A loop phenylalanine, flanked by an isoleucine and an alanine, marked the site on Haloferax ferredoxin against which this 93-residue minibinder was modeled. No binder described here was made or assayed, and all structures and binding effects are predictions.

Target sequence: MFEIAIDRDACDGIFACLARDGRFVEDDDGLATIDPDAAGVVSVERTDERVIALLEGDAEADDDATLAARACPPGAISVREVDA

Starting binder sequence: RHRYRLNLSPADLARHKRDMDAFAAAVIRAIQKRGVSFSSDAAWEAAEGVMRERRAEYERSGDRAMLRFVDAMLRTKDPLTRASFLQYLAELQ

In silico complex, binder last:
Amino acid sequence: MFEIAIDRDACDGIFACLARDGRFVEDDDGLATIDPDAAGVVSVERTDERVIALLEGDAEADDDATLAARACPPGAISVREVDA
Amino acid sequence: RHRYRLNLSPADLARHKRDMDAFAAAVIRAIQKRGVSFSSDAAWEAAEGVMRERRAEYERSGDRAMLRFVDAMLRTKDPLTRASFLQYLAELQ
């Protein structure tokens, strides 16, 4: 499993991520979030400060998530492996 | 933490994806034409040139999503954020 985290304080609603990875969507506040119904998404939790999404698979094998994070101008998106 | 919503329709998102791809391709070509490393200061200078040229196009066409994107990129002064974007381009080529 891996985690996609979106820092809601850093996100400016630019949506380079939405262009790279279809699992990213615009939320009610005009910021990026993860569609909980998207393929491979296990859970999505949103607080005022963060979106934390857990996904099936390996981050190294998920090119779309990695590219979405790197394309984000304010650097609001991070991707990390999650294991036991 | 509230931003002005773009309210992207599915068609708007498809266009934004095409525009992001076209922008990335243009920057890659500009960096390659200069013959410099994607990790160099000259690579960012090439990227800025494309941003300014494309900004005029987005402004004329009313492409609010791409205009917001290039304005954010042009305001970016953080070397780590710049390096991350150049890395993204290097992986696309």

Each variant carried one edit to the parent sequence, meaning the best binder up to that point.

## Variant 1: Arg68→Met

The predicted binding call for Arg68→Met was essentially no change. In binder helix 3, arginine had hydrogen-bonded to the backbone of target Gly13 and rested against Ile14, whereas methionine only grazed that loop. The contacts did not explain why this loss was tolerated, and the parent sequence was kept.

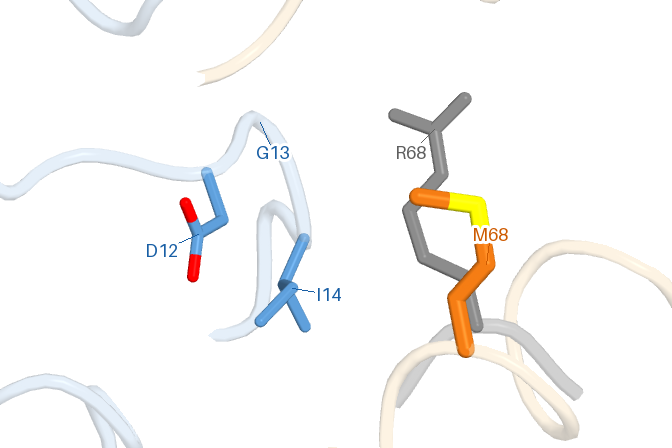
Arg68→Met beside target Asp12, Gly13 and Ile14, with the old side chain gray, the new one orange and target residues blue. Each close-up shows one of several predicted models, with close polar atoms joined by dashes; only those that persist from model to model count as bonds in the text.

## Variant 2: Thr81→Ser

Introducing Thr81→Ser gave no appreciable shift in predicted binding. Threonine in binder helix 4 had lain against target Pro73, which serine scarcely reached. The missing methyl group apparently contributed little, and threonine stayed.

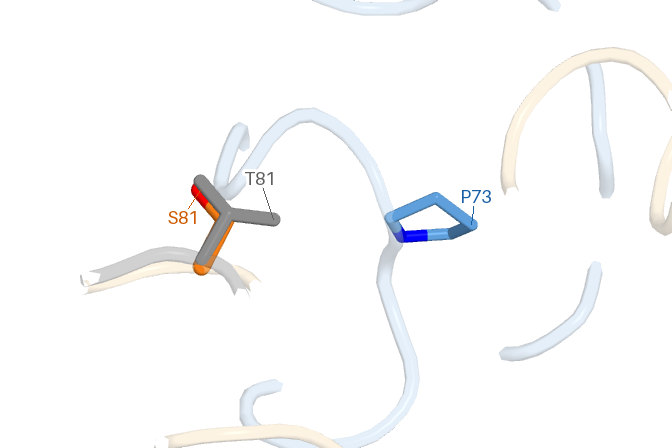
Thr81→Ser beside target Pro73.

## Variant 3: Ala72→Thr

The modeled complex suggested that Ala72→Thr tightened binding relative to the parent sequence. Alanine in binder helix 3 had touched target Ile14 and Pro73, while threonine met Asp12 and Ile14. Binder Leu8 and His16 also settled against target Phe15, although some packing elsewhere lapsed. A small, branched, polar side chain may have suited this partly acidic, partly hydrophobic loop. The edit was carried forward.

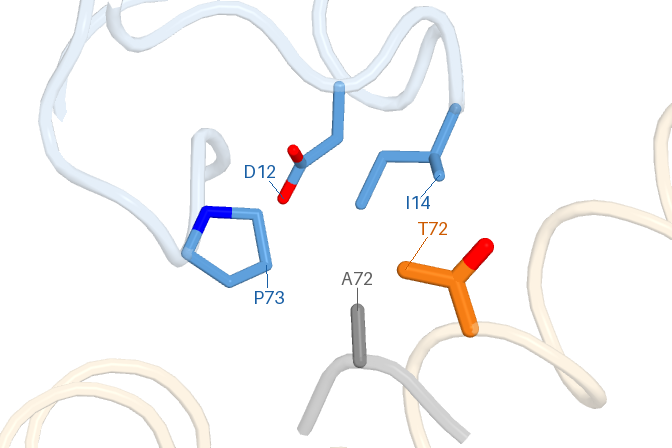
Ala72→Thr with target Asp12, Ile14 and Pro73.

## Variant 4: Ser84→Arg

Ser84→Arg was flagged in the predictions as probably much tighter than the parent sequence. Serine in binder helix 4 had only skimmed target Cys72 and Pro73. Arginine lay along Pro73, Pro74 and Gly75 and hydrogen-bonded to the Pro73 backbone. Its length plausibly let it cover the proline rings while reaching a carbonyl, and it entered the parent sequence.

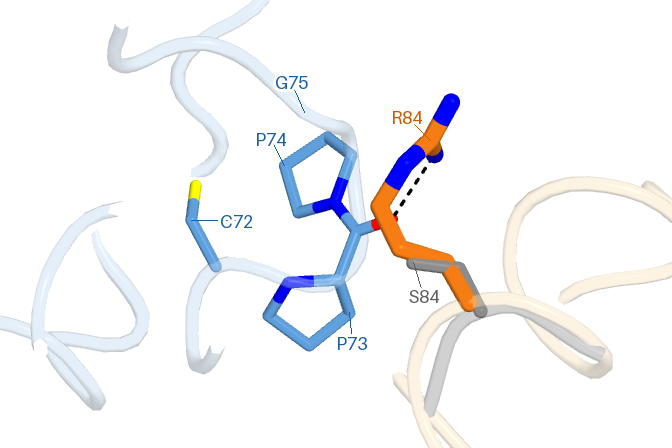
Ser84→Arg with target Cys72, Pro73, Pro74 and Gly75.

## Variant 5: Tyr88→Arg

The computed effect of Tyr88→Arg on binding was strongly negative. Tyrosine in binder helix 4 had covered Leu67, Arg70 and Ala71 on a target helix. Arginine lost Leu67 and placed a positive charge near target Arg70, so repulsion and poorer packing probably both contributed. Tyrosine was retained.

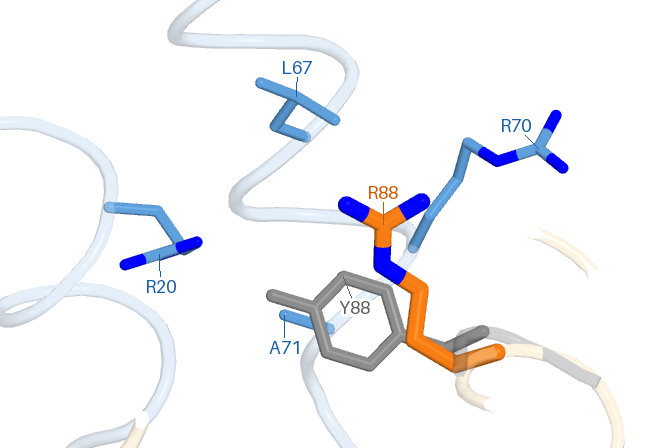
Tyr88→Arg with target Arg20, Leu67, Arg70 and Ala71.

## Variant 6: Arg68→Leu

For Arg68→Leu, the predicted binding call was a large loss. Leucine gave up the hydrogen bond to target Gly13 and most contact with Ile14, and it was not adopted. Methionine had shed the same interactions harmlessly in an earlier parent sequence, so leucine's branched shape or the intervening edits may have made the difference.

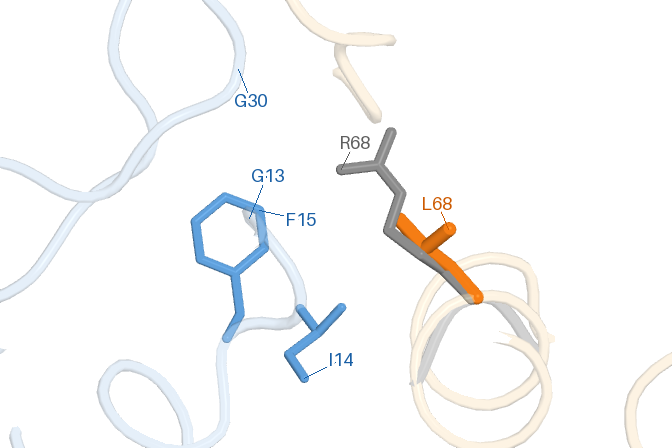
Arg68→Leu with target Gly13, Ile14, Phe15 and Gly30.

## Variant 7: Ala24→Glu

Introducing Ala24→Glu produced a large improvement in predicted binding. Alanine in binder helix 1 had made no lasting target contact. Glutamate formed a salt bridge with target Arg20, which binder Asp21 also engaged. The added charge pairing probably accounted for the gain, and the edit was carried forward.

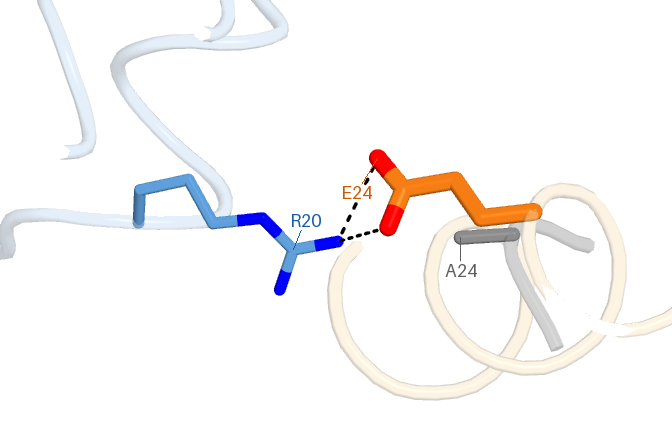
Ala24→Glu beside target Arg20.

## Variant 8: Met20→Val

The model indicated that Met20→Val greatly loosened binding compared with the parent sequence. Methionine in binder helix 1 had spanned target Ala16 and Ala19, but valine reached only Ala19. These small helical residues seemed to need a long partner, and valine is also less favorable in helices. Methionine stayed.

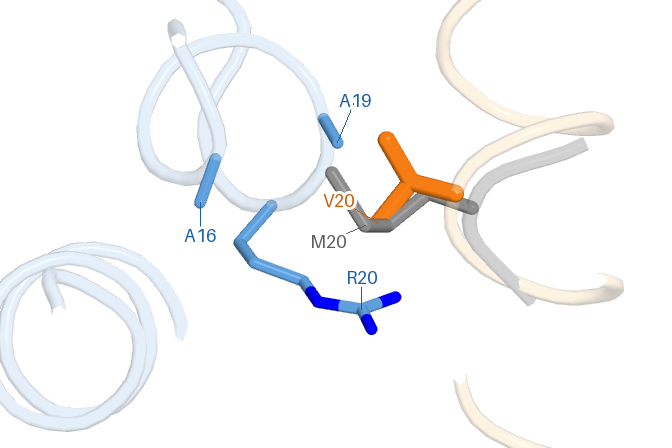
Met20→Val with target Ala16, Ala19 and Arg20.

## Variant 9: Thr72→Lys

The predictions flagged Thr72→Lys as probably far looser than the parent sequence. Lysine kept target Ile14 but lost Asp12, forming no salt bridge despite the opposite charges. Binder Arg1 also lost its bridge to that aspartate. The position appeared to favor compact fit over added charge, and threonine was retained.

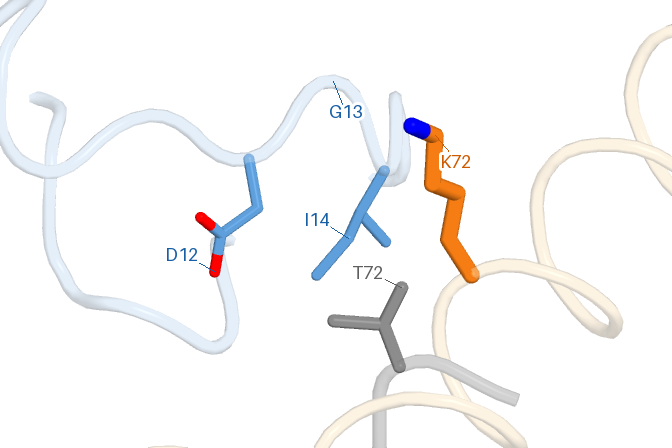
Thr72→Lys with target Asp12, Gly13 and Ile14.

## Variant 10: His16→Trp

The modeled effect of His16→Trp on binding was strongly negative. In binder helix 1, tryptophan preserved histidine's hydrogen bond to the target Phe15 backbone and its contact with Ala19, and added packing against Phe15. These local contacts did not explain the decline. The larger ring may have shifted the binder, whose Arg1 lost target Asp9, Cys11 and Asp12. The edit was dropped.

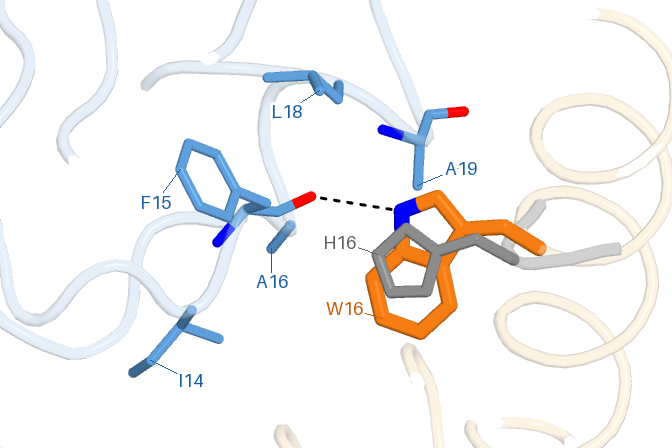
His16→Trp with target Ile14, Phe15, Ala16, Leu18 and Ala19.

## Variant 11: Phe69→Ile

The computed binding call for Phe69→Ile was a large loss. Phenylalanine in binder helix 3 had touched both target Ile14 and Pro73, whereas isoleucine held only Ile14. The aromatic ring probably supplied the reach to bridge the two target loops, and it was kept.

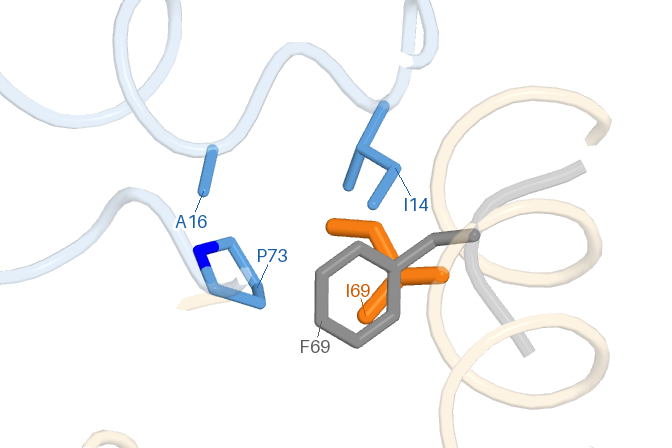
Phe69→Ile with target Ile14, Ala16 and Pro73.

## Variant 12: Lys17→Val

Introducing Lys17→Val left predicted binding about where it was. Lysine in binder helix 1 had sat near the like charge of target Arg20, and valine instead touched Ala19. This seemingly helpful exchange brought no net benefit, so the parent sequence stood.

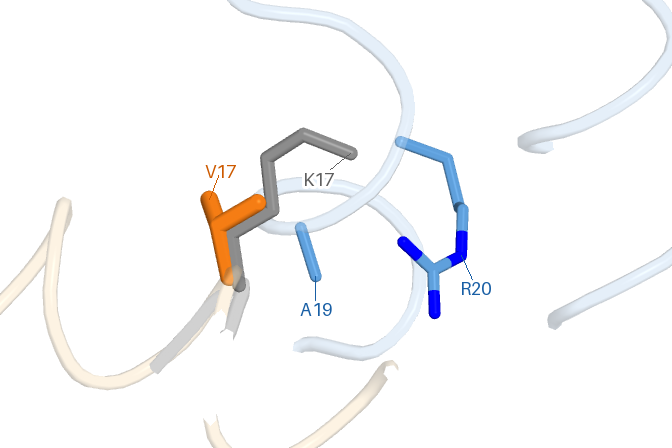
Lys17→Val beside target Ala19 and Arg20.

## Variant 13: Leu8→Pro

The modeled complex suggested that Leu8→Pro bound far more loosely than the parent sequence. Leucine in the binder's N-terminal loop had only brushed target Phe15, Leu18 and Glu26, and proline made no persistent contact. Proline's restricted backbone may have redirected the loop, since binder Arg1 lost target Asp9, Cys11 and Asp12. Leucine stayed.

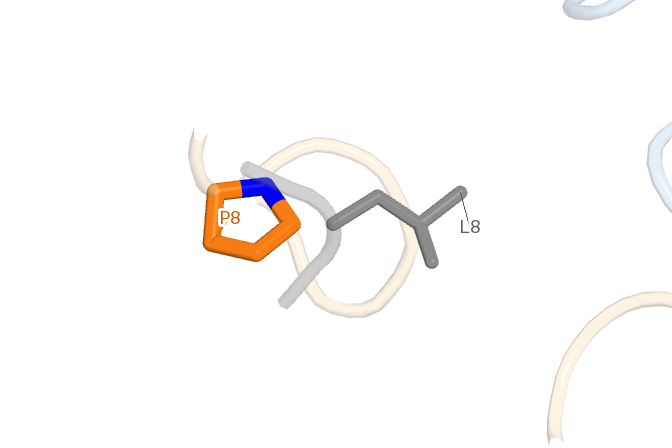
Leu8→Pro, with the old binder overlaid on the new pose and no target residue near enough to draw.

## Variant 14: Arg84→Met

Arg84→Met was flagged as probably much weaker than the parent sequence in predicted binding. Arginine had covered target Pro73 through Gly75 and hydrogen-bonded to both proline backbones. Methionine, whose side chain cannot donate such bonds, merely grazed Pro73. Length alone appeared insufficient, and arginine was retained.

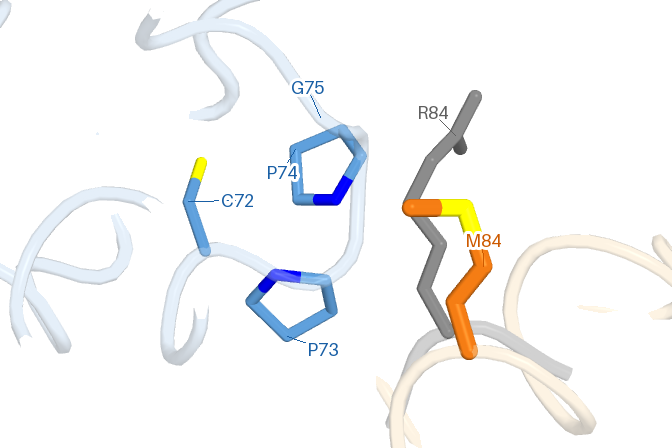
Arg84→Met with target Cys72, Pro73, Pro74 and Gly75.

## Variant 15: Lys17→Leu

The predicted effect of Lys17→Leu on binding was negative. Like valine, leucine removed the positive charge near target Arg20 and rested against Ala19. The contacts did not reveal why it fared worse, and lysine remained.

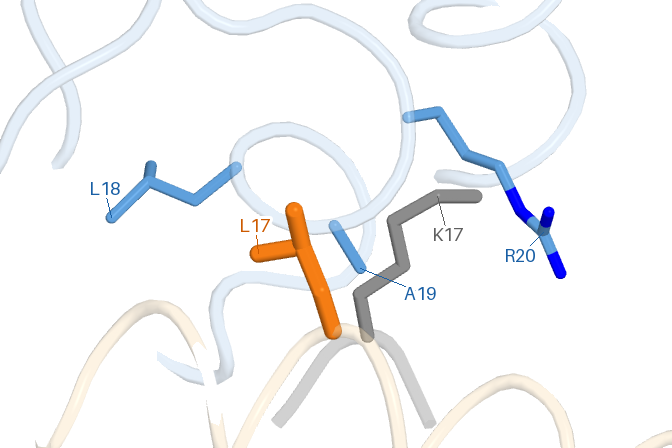
Lys17→Leu with target Leu18, Ala19 and Arg20.

## Variant 16: Leu6→Arg

The modeled binding call for Leu6→Arg was a large loss. Leucine in the binder's N-terminal loop had lain against target Phe15 while its backbone hydrogen-bonded to target Glu26. Arginine lost both and met target Val25 instead, although binder Asn7 gained contacts with Glu26. Removing a hydrophobic anchor probably displaced the loop, and the edit was not kept.

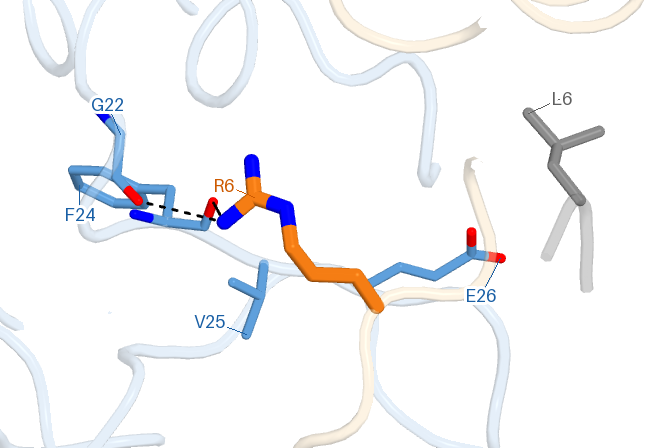
Leu6→Arg with target Gly22, Phe24, Val25 and Glu26, the old binder overlaid on the new pose.

## Final sequence and site preferences

The best design combined Ala24→Glu/Ala72→Thr/Ser84→Arg. It was predicted to bind far better than the starting binder, and its interface was modeled with confidence.

Final binder sequence: RHRYRLNLSPADLARHKRDMDAFEAAVIRAIQKRGVSFSSDAAWEAAEGVMRERRAEYERSGDRAMLRFVDTMLRTKDPLTRARFLQYLAELQ

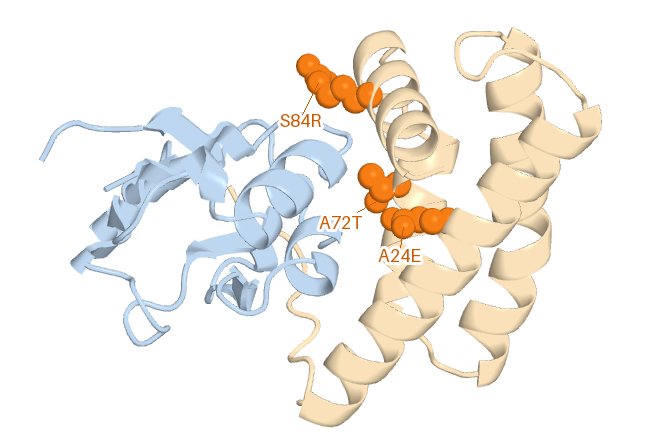
The final complex, with the target pale blue, the binder pale orange and side chains differing from the start as orange spheres.

The predictions favored a binder with large nonpolar or aromatic side chains over the target's hydrophobic surfaces: Leu6 on target Phe15, Met20 across target Ala16 and Ala19, Phe69 between target Ile14 and Pro73, and Tyr88 on the target helix bearing Arg70. Among polar binder residues, they favored an acid at position 24 facing target Arg20, a compact threonine at 72 beside target Asp12 and Ile14, and an arginine at 84 bonding to the backbone of the target's proline loop.

They disfavored shorter side chains at binder positions 20 and 69, positive charges at 6, 72 and 88, and methionine at 84. Proline at 8, tryptophan at 16 and leucine at 17 or 68 were also predicted to weaken binding, even where the new residue added packing.